The binder covers a patch on the small subunit of nitrite reductase (NADH) from Micrococcales, where a short strand is bordered by loops carrying a mix of charged, polar and nonpolar side chains. All structures and binding effects described here come from computation, and none has been measured.

Target sequence: MTVILEREEQLMSAPASGWHRVCPLDELELAWGEAALIDGIQVALFRVDAEKVYAVAQQDPATLANVMARGITGSRGSRPTIASPLHKEVYDLQTGECYSNPELRLPAFKTRMVDGFIEVEV

Starting binder, a 69-residue miniprotein: VNFYDFDVKIFASKIDSEVKKEAKEAKEKLKKEAEKFKSEEEFFNAVNDTFLNIAGKAGGIVRWNLFFQ

Predicted starting complex, target first:
Amino acid sequence: MTVILEREEQLMSAPASGWHRVCPLDELELAWGEAALIDGIQVALFRVDAEKVYAVAQQDPATLANVMARGITGSRGSRPTIASPLHKEVYDLQTGECYSNPELRLPAFKTRMVDGFIEVEV
Amino acid sequence: VNFYDFDVKIFASKIDSEVKKEAKEAKEKLKKEAEKFKSEEEFFNAVNDTFLNIAGKAGGIVRWNLFFQ
């Protein structure tokens, strides 16, 4: 049983609106994908900058394979992207939209930093 | 390219002897069976699903690398 609380745990307010504590930021390697199982959902995490982390579903909607953590991060202008490791689809890390196929969407989850920990809302 | 190797690190609040045993056995099994997978995708899925299930029981995350040679 895992309960994820915001740093203001002395308040015990309902930060449990689907937010889950995942890992310290310093455990994420820059430009490297990591996977977590959060509330039964496989989530891929990408640290693209010193303090910027994106979370998306592990399941590539083009192939239905749980592989997105092994994808290649990039950018399209100012927008962060993730390319599927097994296919050529590229997704916007913020919106989940596929650039080559508007019918495909990679679910994207909100992230935040609390006391040096990454938390993800699923 | 040697697709059939990997490295896995599990981060969890508690890693007990059962978690360690399960992870070690899973690693050995997947390494022995690596050549039986029909595709890179199937191998990625097997490694990912195996270790995420182990880490999920311990309330943690998994970092894994599949090596190409």
């Amino acid at each position: 049983m895992t309960v994820i609380l915001e740093r203001e745990e002395q308040l015990m307010s309902a930060p449990a609106s689907g937010w889950h504590r995942v890992c310290p930021l310093d455990e994420l390697e820059l430009a490297w994908g990591e996977a977590a199982l959060i509330d039964g959902i496989q989530v891929a995490l990408f640290r693209v900058d010193a303090e910027k982390v994106y979370a998306v579903a592990q399941q590539d909607p083009a192939t239905l394979a749980n592989v997105m953590a092994r994808g290649i991060t990039g950018s399209r202008g100012s927008r962060p992207t993730i390319a599927s490791p097994l296919h050529k689809e590229v997704y916007d890390l913020q919106t989940g939209e596929c650039y080559s196929n508007p019918e495909l969407r990679l679910p994207a989850f909100k992230t935040r930093m609390v006391d040096g920990f990454i938390e993800v809302e699923v | 390219v040697n697709f059939y190797d990997f490295d896995v690190k599990i981060f969890a609040s508690k890693i007990d002897s059962e978690v360690k045993k399960e992870a070690k056995e899973a690693k050995e099994k997947l390494k022995k069976e690596a050549e039986k997978f029909k595709s890179e995708e199937e191998f990625f899925n097997a490694v990912n699903d195996t270790f995420l299930n182990i880490a999920g029981k311990a309330g943690g995350i998994v970092r894994w690398n599949l090596f190409f040679q």

At the outset, the binder's second helix lies against the target's Gln42, Asn66 and Leu86. Its second strand pairs with the target's Ala35 and reaches Trp32, Glu34 and Arg70. Each step swaps one or two binder residues in the current lead, the best design so far.

With L52V and N65D, predicted binding improves over the starting design. In the binder's second helix, Leu52 rests on the target's Ala35, Ala36 and Gln42, whereas the shorter valine sits against Leu37 and Gln42. In its second strand, Asp65 keeps asparagine's contact with the target's Trp32 and adds a salt bridge to Arg70. The binder's first strand also gains backbone hydrogen bonds to the target's Met1, Val3 and Leu5. The salt bridge is a plausible contributor, but neither swap is tested alone. Both are carried forward.

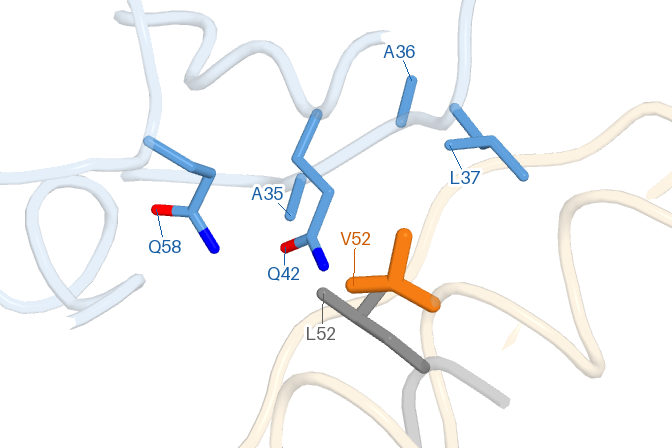
L52V beside the target's Ala35, Ala36, Leu37 and Gln42, with the old side chain gray, the new one orange and target residues blue. These views use one predicted model apiece and draw its polar contacts as dashes; the description keeps to bonds found in a majority of the models.

For E41D and D65E, computed affinity shows no real departure from the current lead. Shortening the binder's helical Glu41 gives up a hydrogen bond to the target's Thr63 and contact with Ala65, leaving only Leu86. Lengthening binder residue 65 trades the Arg70 salt bridge for a hydrogen bond to the target's Trp32 and brings its charge near the acidic Glu29 and Glu34. The binder shifts, and new nonpolar contacts with the target's Val22, Leu37 and Ile38 may offset these costs. Neither swap is kept.

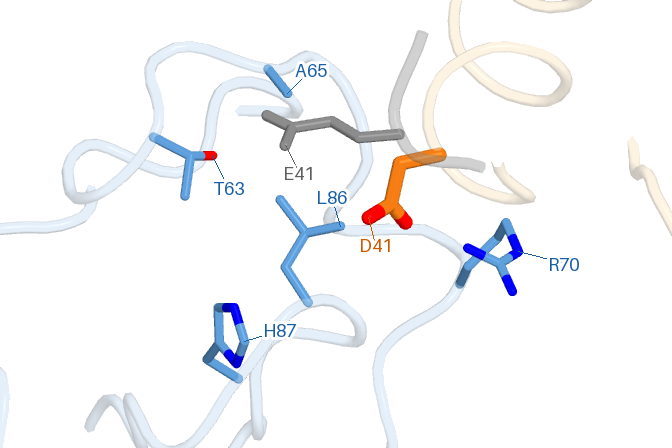
E41D with the target's Thr63, Ala65, Leu86 and His87.

The binder with I61R should bind about as avidly as the current lead. Ile61, in its second strand, touches the target's Cys23 and Glu34. Arginine lies along Val22 and Cys23 and forms salt bridges with Glu27 and Glu34. These exposed charge pairs may barely repay the cost of displacing water, and some first-strand contacts disappear. Isoleucine stays.

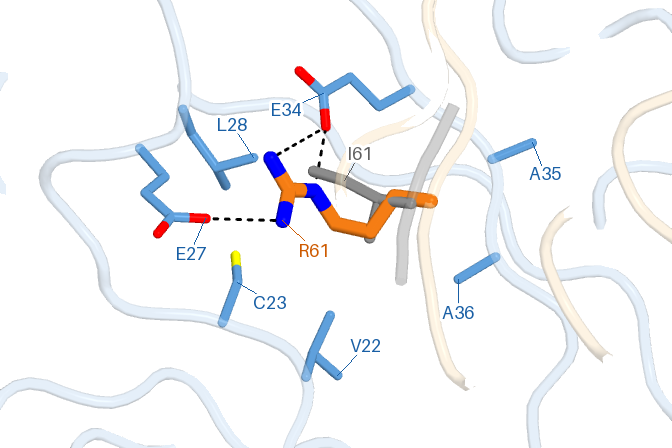
I61R among the target's Val22, Cys23, Glu27 and Glu34.

Together, I10V and F44M are predicted to be binding-neutral. In the binder's first strand, Val10 keeps the backbone pairing with the target's Leu5 but loses that with Val3. In the second helix, Phe44 touches only the target's Leu86, while flexible methionine also reaches Val67, Arg70 and Pro85. Broader packing may be balancing weaker strand pairing. The current lead is unchanged.

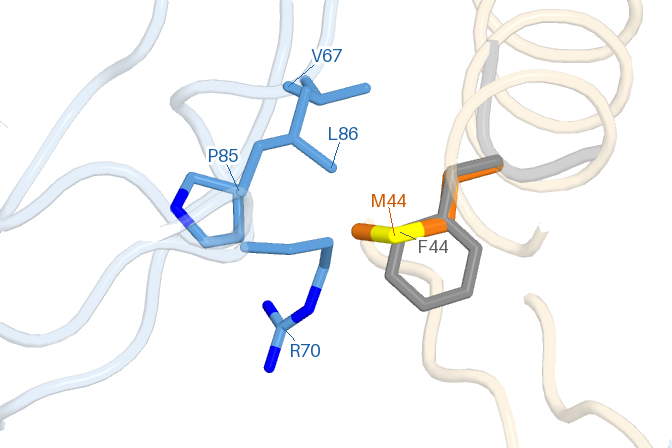
F44M near the target's Val67, Arg70, Pro85 and Leu86.

Under V8M and N48T, modelled engagement of the target is greatly reduced relative to the current lead. Beforehand, the binder's Val8 pairs with the target's Met1 and Val3, and its helical Asn48 hydrogen-bonds to Gln42, Gln58 and the Asn66 backbone. Afterwards the binder has no reliable placement, so there are no new contacts to read. Valine favors strands and threonine sits poorly in helices, so either swap could be responsible. Both are dropped.

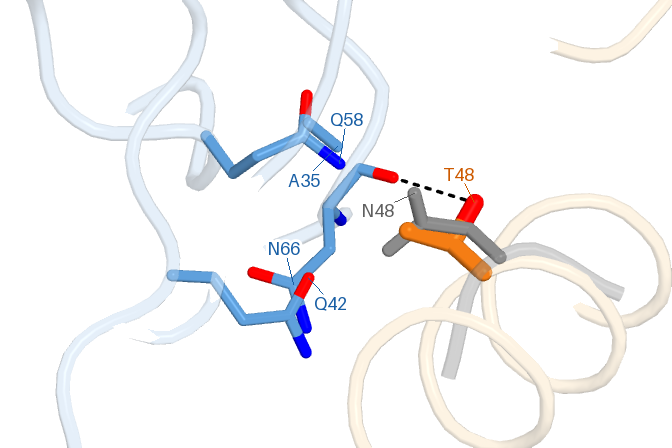
N48T with the target's Ala35, Gln42, Gln58 and Asn66.

With F44L and D49N, both in the binder's second helix, binding is expected to improve over the current lead. Leucine meets the target's Leu86 as phenylalanine does, and asparagine keeps aspartate's hydrogen bonds to Gln42 and Asn66. The binder's Ser13 also gains contact with the target's Gln10. Such similar contacts leave the gain unexplained, though a neutral amide may be easier to bury than a charge. Both swaps join the lead.

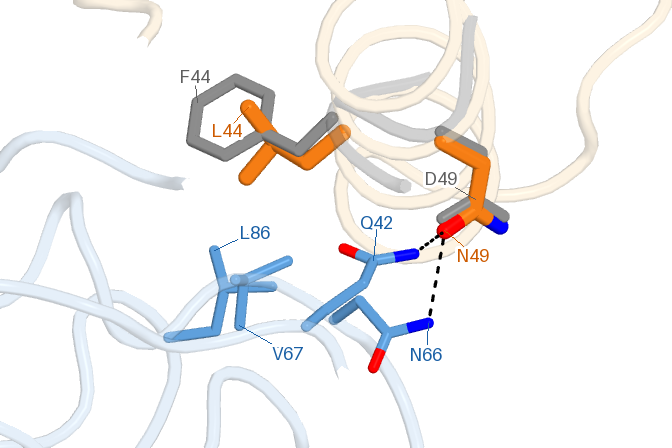
F44L and D49N against the target's Gln42, Asn66, Val67 and Leu86.

For N45I and R63M, predicted affinity declines steeply from the current lead. Isoleucine in the binder's helix still touches the target's Ala65 but cannot make Asn45's hydrogen bond to the Asn66 backbone. In the second strand, Arg63 has salt bridges with the target's Glu29 and Glu34 and a hydrogen bond to the Glu27 backbone. Methionine offers only packing, against Cys23, Leu28, Glu34 and Ala36, and the binder moves. Nonpolar contact seems a poor substitute for these polar links, although the blame cannot be divided. The pair is discarded.

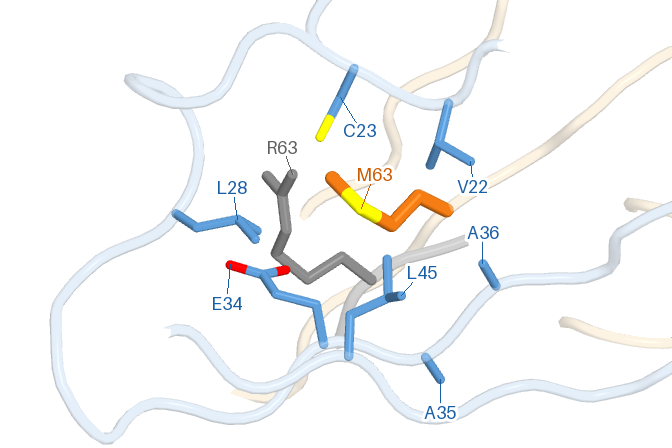
R63M near the target's Cys23, Leu28, Glu34 and Ala36, with the old binder laid onto the new pose.

The binder with S13K should bind less avidly than the current lead. Ser13, in the loop after its first strand, nestles against the target's Gln10, while lysine finds no lasting partner. A long, positive side chain may be awkward near the target's Arg7. Serine stays.

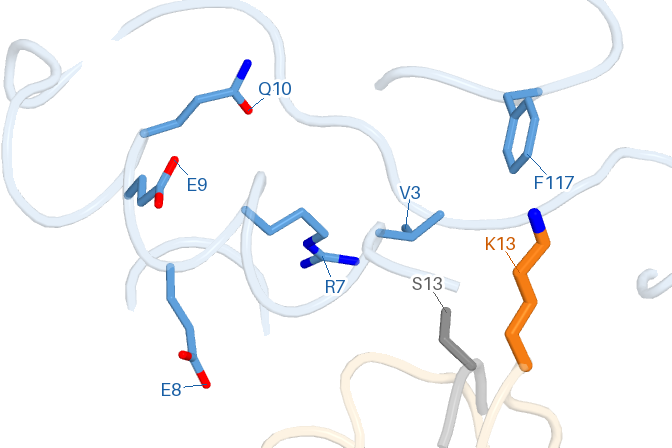
S13K near the target's Arg7, Glu8, Glu9 and Gln10.

A12D with I61L is a large predicted loss for binding. The binder's first-strand Ala12 grazes the target's Glu6 and Arg7, and aspartate holds no contact there. Leu61 touches the target's Val22 in place of Cys23 and Glu34. The binder shifts and loses contacts with the target's Met1, Glu6 and Gln10. Aspartate is a poor strand former and may disturb the pairing, but its effect is not isolated. Neither swap is adopted.

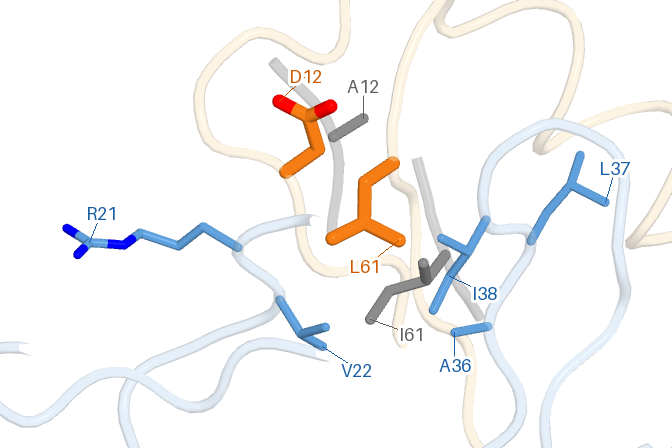
I61L and A12D, with the target's Arg21, Val22, Ala36, Leu37 and Ile38 drawn and the old binder laid onto the new pose.

Under K27F and E40R, computed engagement falls far below that of the current lead. Lys27, in the binder's first helix, hydrogen-bonds to the target's Met1 backbone, whereas phenylalanine lies across Met1, Thr2 and Val3. In the second helix, Glu40 brushes the target's Leu86, and arginine makes no stable contact. The binder's Val8 now pairs with the target's Thr2, suggesting an unfavorable change in strand alignment. Both swaps are set aside.

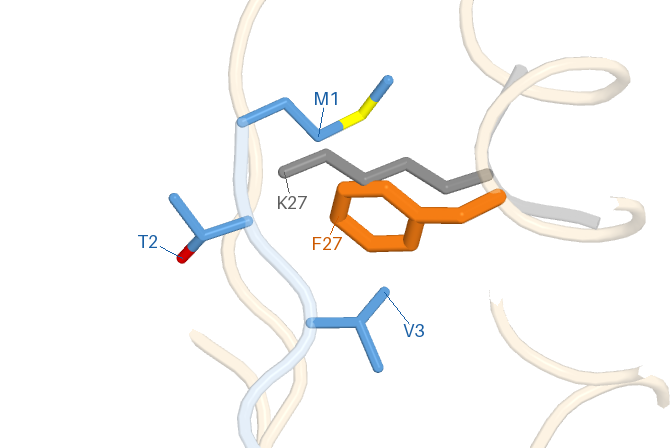
K27F beside the target's Met1, Thr2 and Val3.

With F6Q and E40I, predicted binding deteriorates sharply versus the current lead. The binder's first-strand Phe6 only skims the target's Met1, while glutamine pairs through its backbone with Thr2, as Val8 now does too. Ile40, like glutamate, hardly reaches the target's Leu86. Further along, the binder's Asn48 loses its bonds to the target's Gln42 and Gln58. Altered strand alignment may again matter, but so may losing Glu40, which this step shares with the previous one. The lead stands.

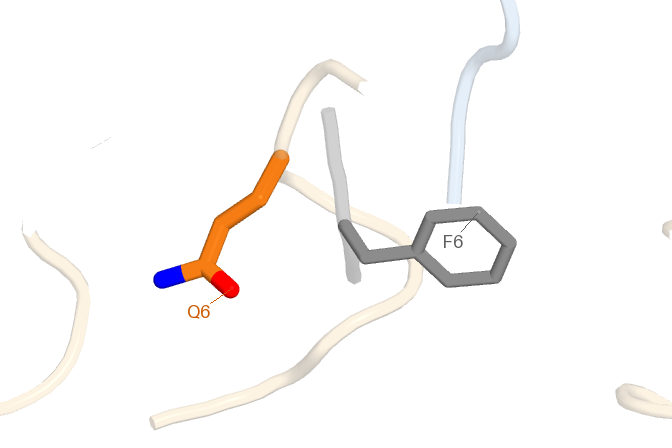
F6Q, with no target residue close enough to be drawn.

For F68D, expected affinity declines from the current lead. Neither side chain at this second-strand position keeps hold of the target, so direct contacts do not explain the result. The binder nevertheless shifts and loses contacts with the target's Met1, Glu6 and Gln10. Perhaps phenylalanine supports the binder's own fold. It is retained.

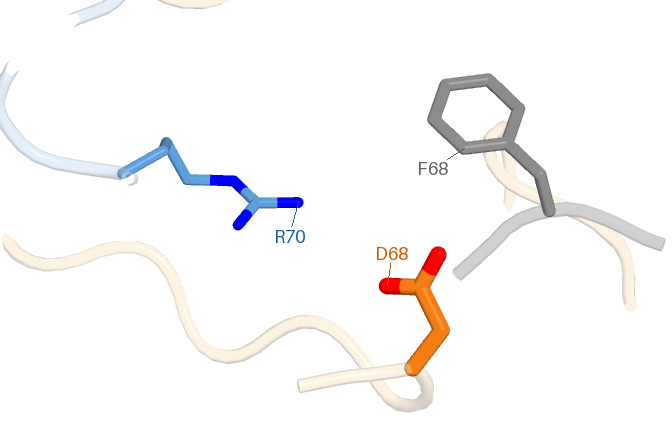
F68D and the target's Arg70, with the old binder laid onto the new pose.

The binder with D7E and A23S should bind less avidly than the current lead. Its first-strand Asp7 rests on the target's Met1, while the longer glutamate only brushes Met1 and Val3. In the first helix, Ala23 has no regular target partner, and serine just reaches the target's Thr2 and Ile4. Looser packing or a less stable helix could account for the decline. Neither swap is kept.

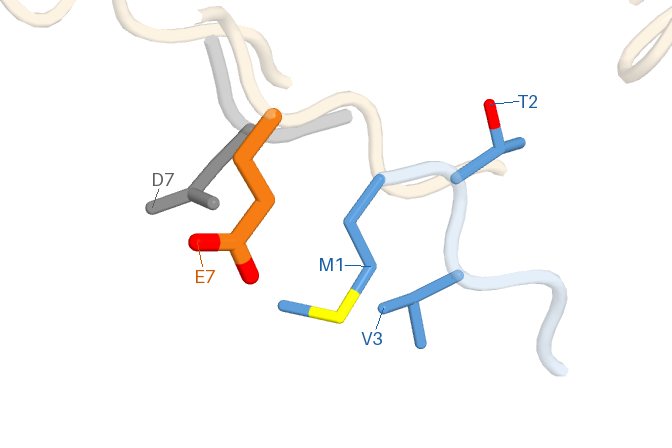
D7E alongside the target's Met1, Thr2 and Val3.

A12Y with W64Q is a severe loss for modelled binding. The binder's Ala12 lies lightly against the target's Glu6 and Arg7, and its second-strand Trp64 packs against Arg70 and bonds to it through the backbone. With the swaps, no trustworthy complex emerges. Tyrosine may crowd the strand pairing, or glutamine may lack the broad face that supports the arginine. Both are dropped.

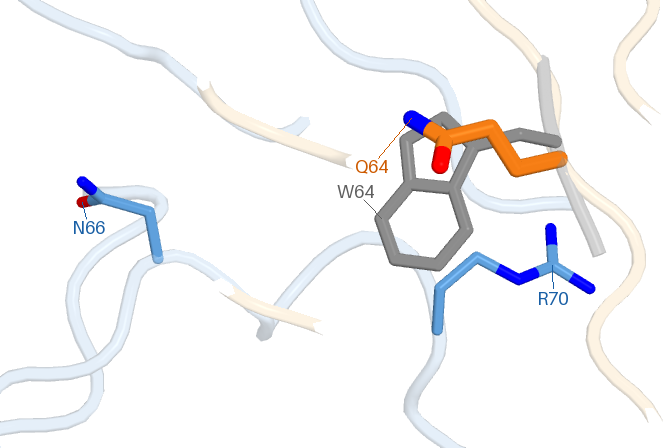
W64Q with the target's Asn66 and Arg70.

Under N48A, predicted engagement improves relative to the current lead. Alanine gives up the binder's Asn48 hydrogen bonds to the target's Gln42, Gln58 and Asn66 and simply rests on Asn66. Meanwhile the binder's Val52 gains contact with the target's Ala36, Ile10 with Ile4, and Asp7 with the Met1 backbone. The lost bonds are evidently dispensable, and a small, helix-favoring residue may let the surfaces settle together. Threonine, tried earlier alongside V8M, is bulkier and less suited to a helix. N48A is carried forward.

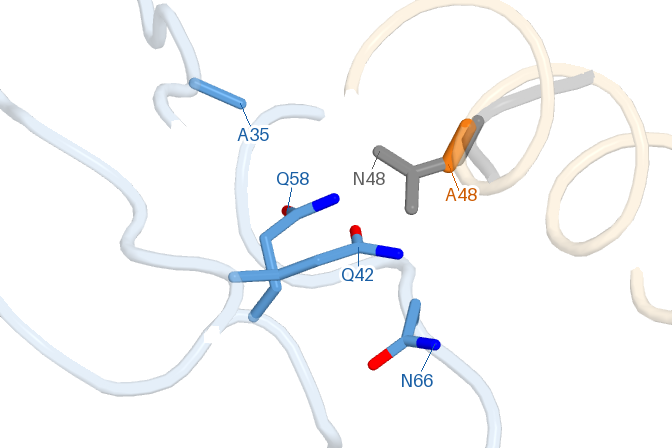
N48A facing the target's Ala35, Gln42, Gln58 and Asn66.

With V47I, computed binding holds steady versus the current lead. Neither side chain at this second-helix position makes sustained contact with the target, so the extra carbon probably matters little, although the binder's Lys27 loses a hydrogen bond to the target's Thr2. Valine stays.

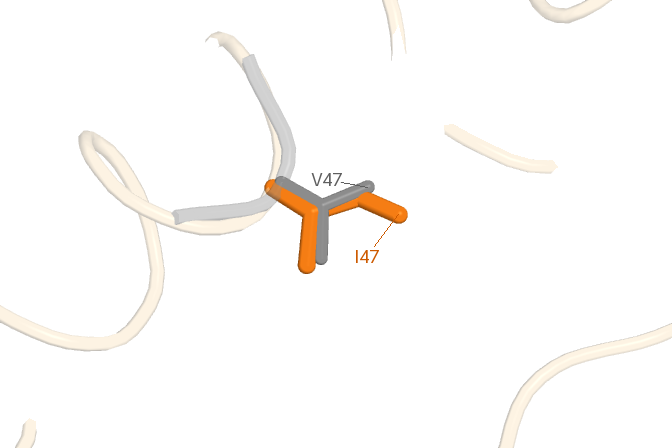
V47I, with no target residue near enough to be shown.

The best design overall carries F44L, N48A, D49N, L52V and N65D. It is predicted to bind far better than the start, with a confidently modelled interface.

Final binder sequence: VNFYDFDVKIFASKIDSEVKKEAKEAKEKLKKEAEKFKSEEEFLNAVANTFVNIAGKAGGIVRWDLFFQ

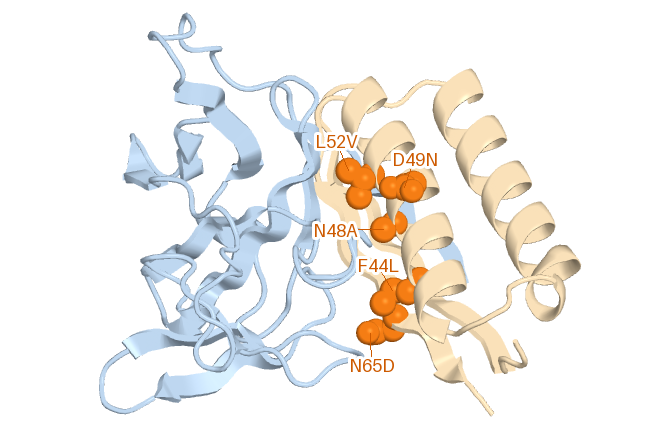
The whole final complex, with the target pale blue, the binder pale orange and side chains that differ from the start as orange spheres.

The predictions favor a binder that pairs strands in two places: its residues 6 to 12 with the target's Met1 to Arg7, and its Val62 with the target's Ala35. Around the first pairing they favor keeping the binder's Val8 and Ile10, short side chains at 7, 12 and 13, and Lys27 nearby. On the second strand, they favor the binder's Arg63 facing the target's Glu29 and Glu34, with Trp64 and Asp65 engaging the target's Arg70. Binder position 61 accepts isoleucine or arginine.

Along the binder's second helix, the favored arrangement is a tiny Ala48 against the target's Asn66, moderate nonpolar side chains at 44 and 52, and amides at 45 and 49 that bond to the target's Asn66 and, from 49, Gln42. The predictions discourage lysine at binder position 13 and aspartate at 68. On the less certain evidence of paired swaps, they also discourage bulk or charge at 12, replacing Glu40, changes that realign the first strand, and trading the polar links at 45 and 63 for nonpolar packing.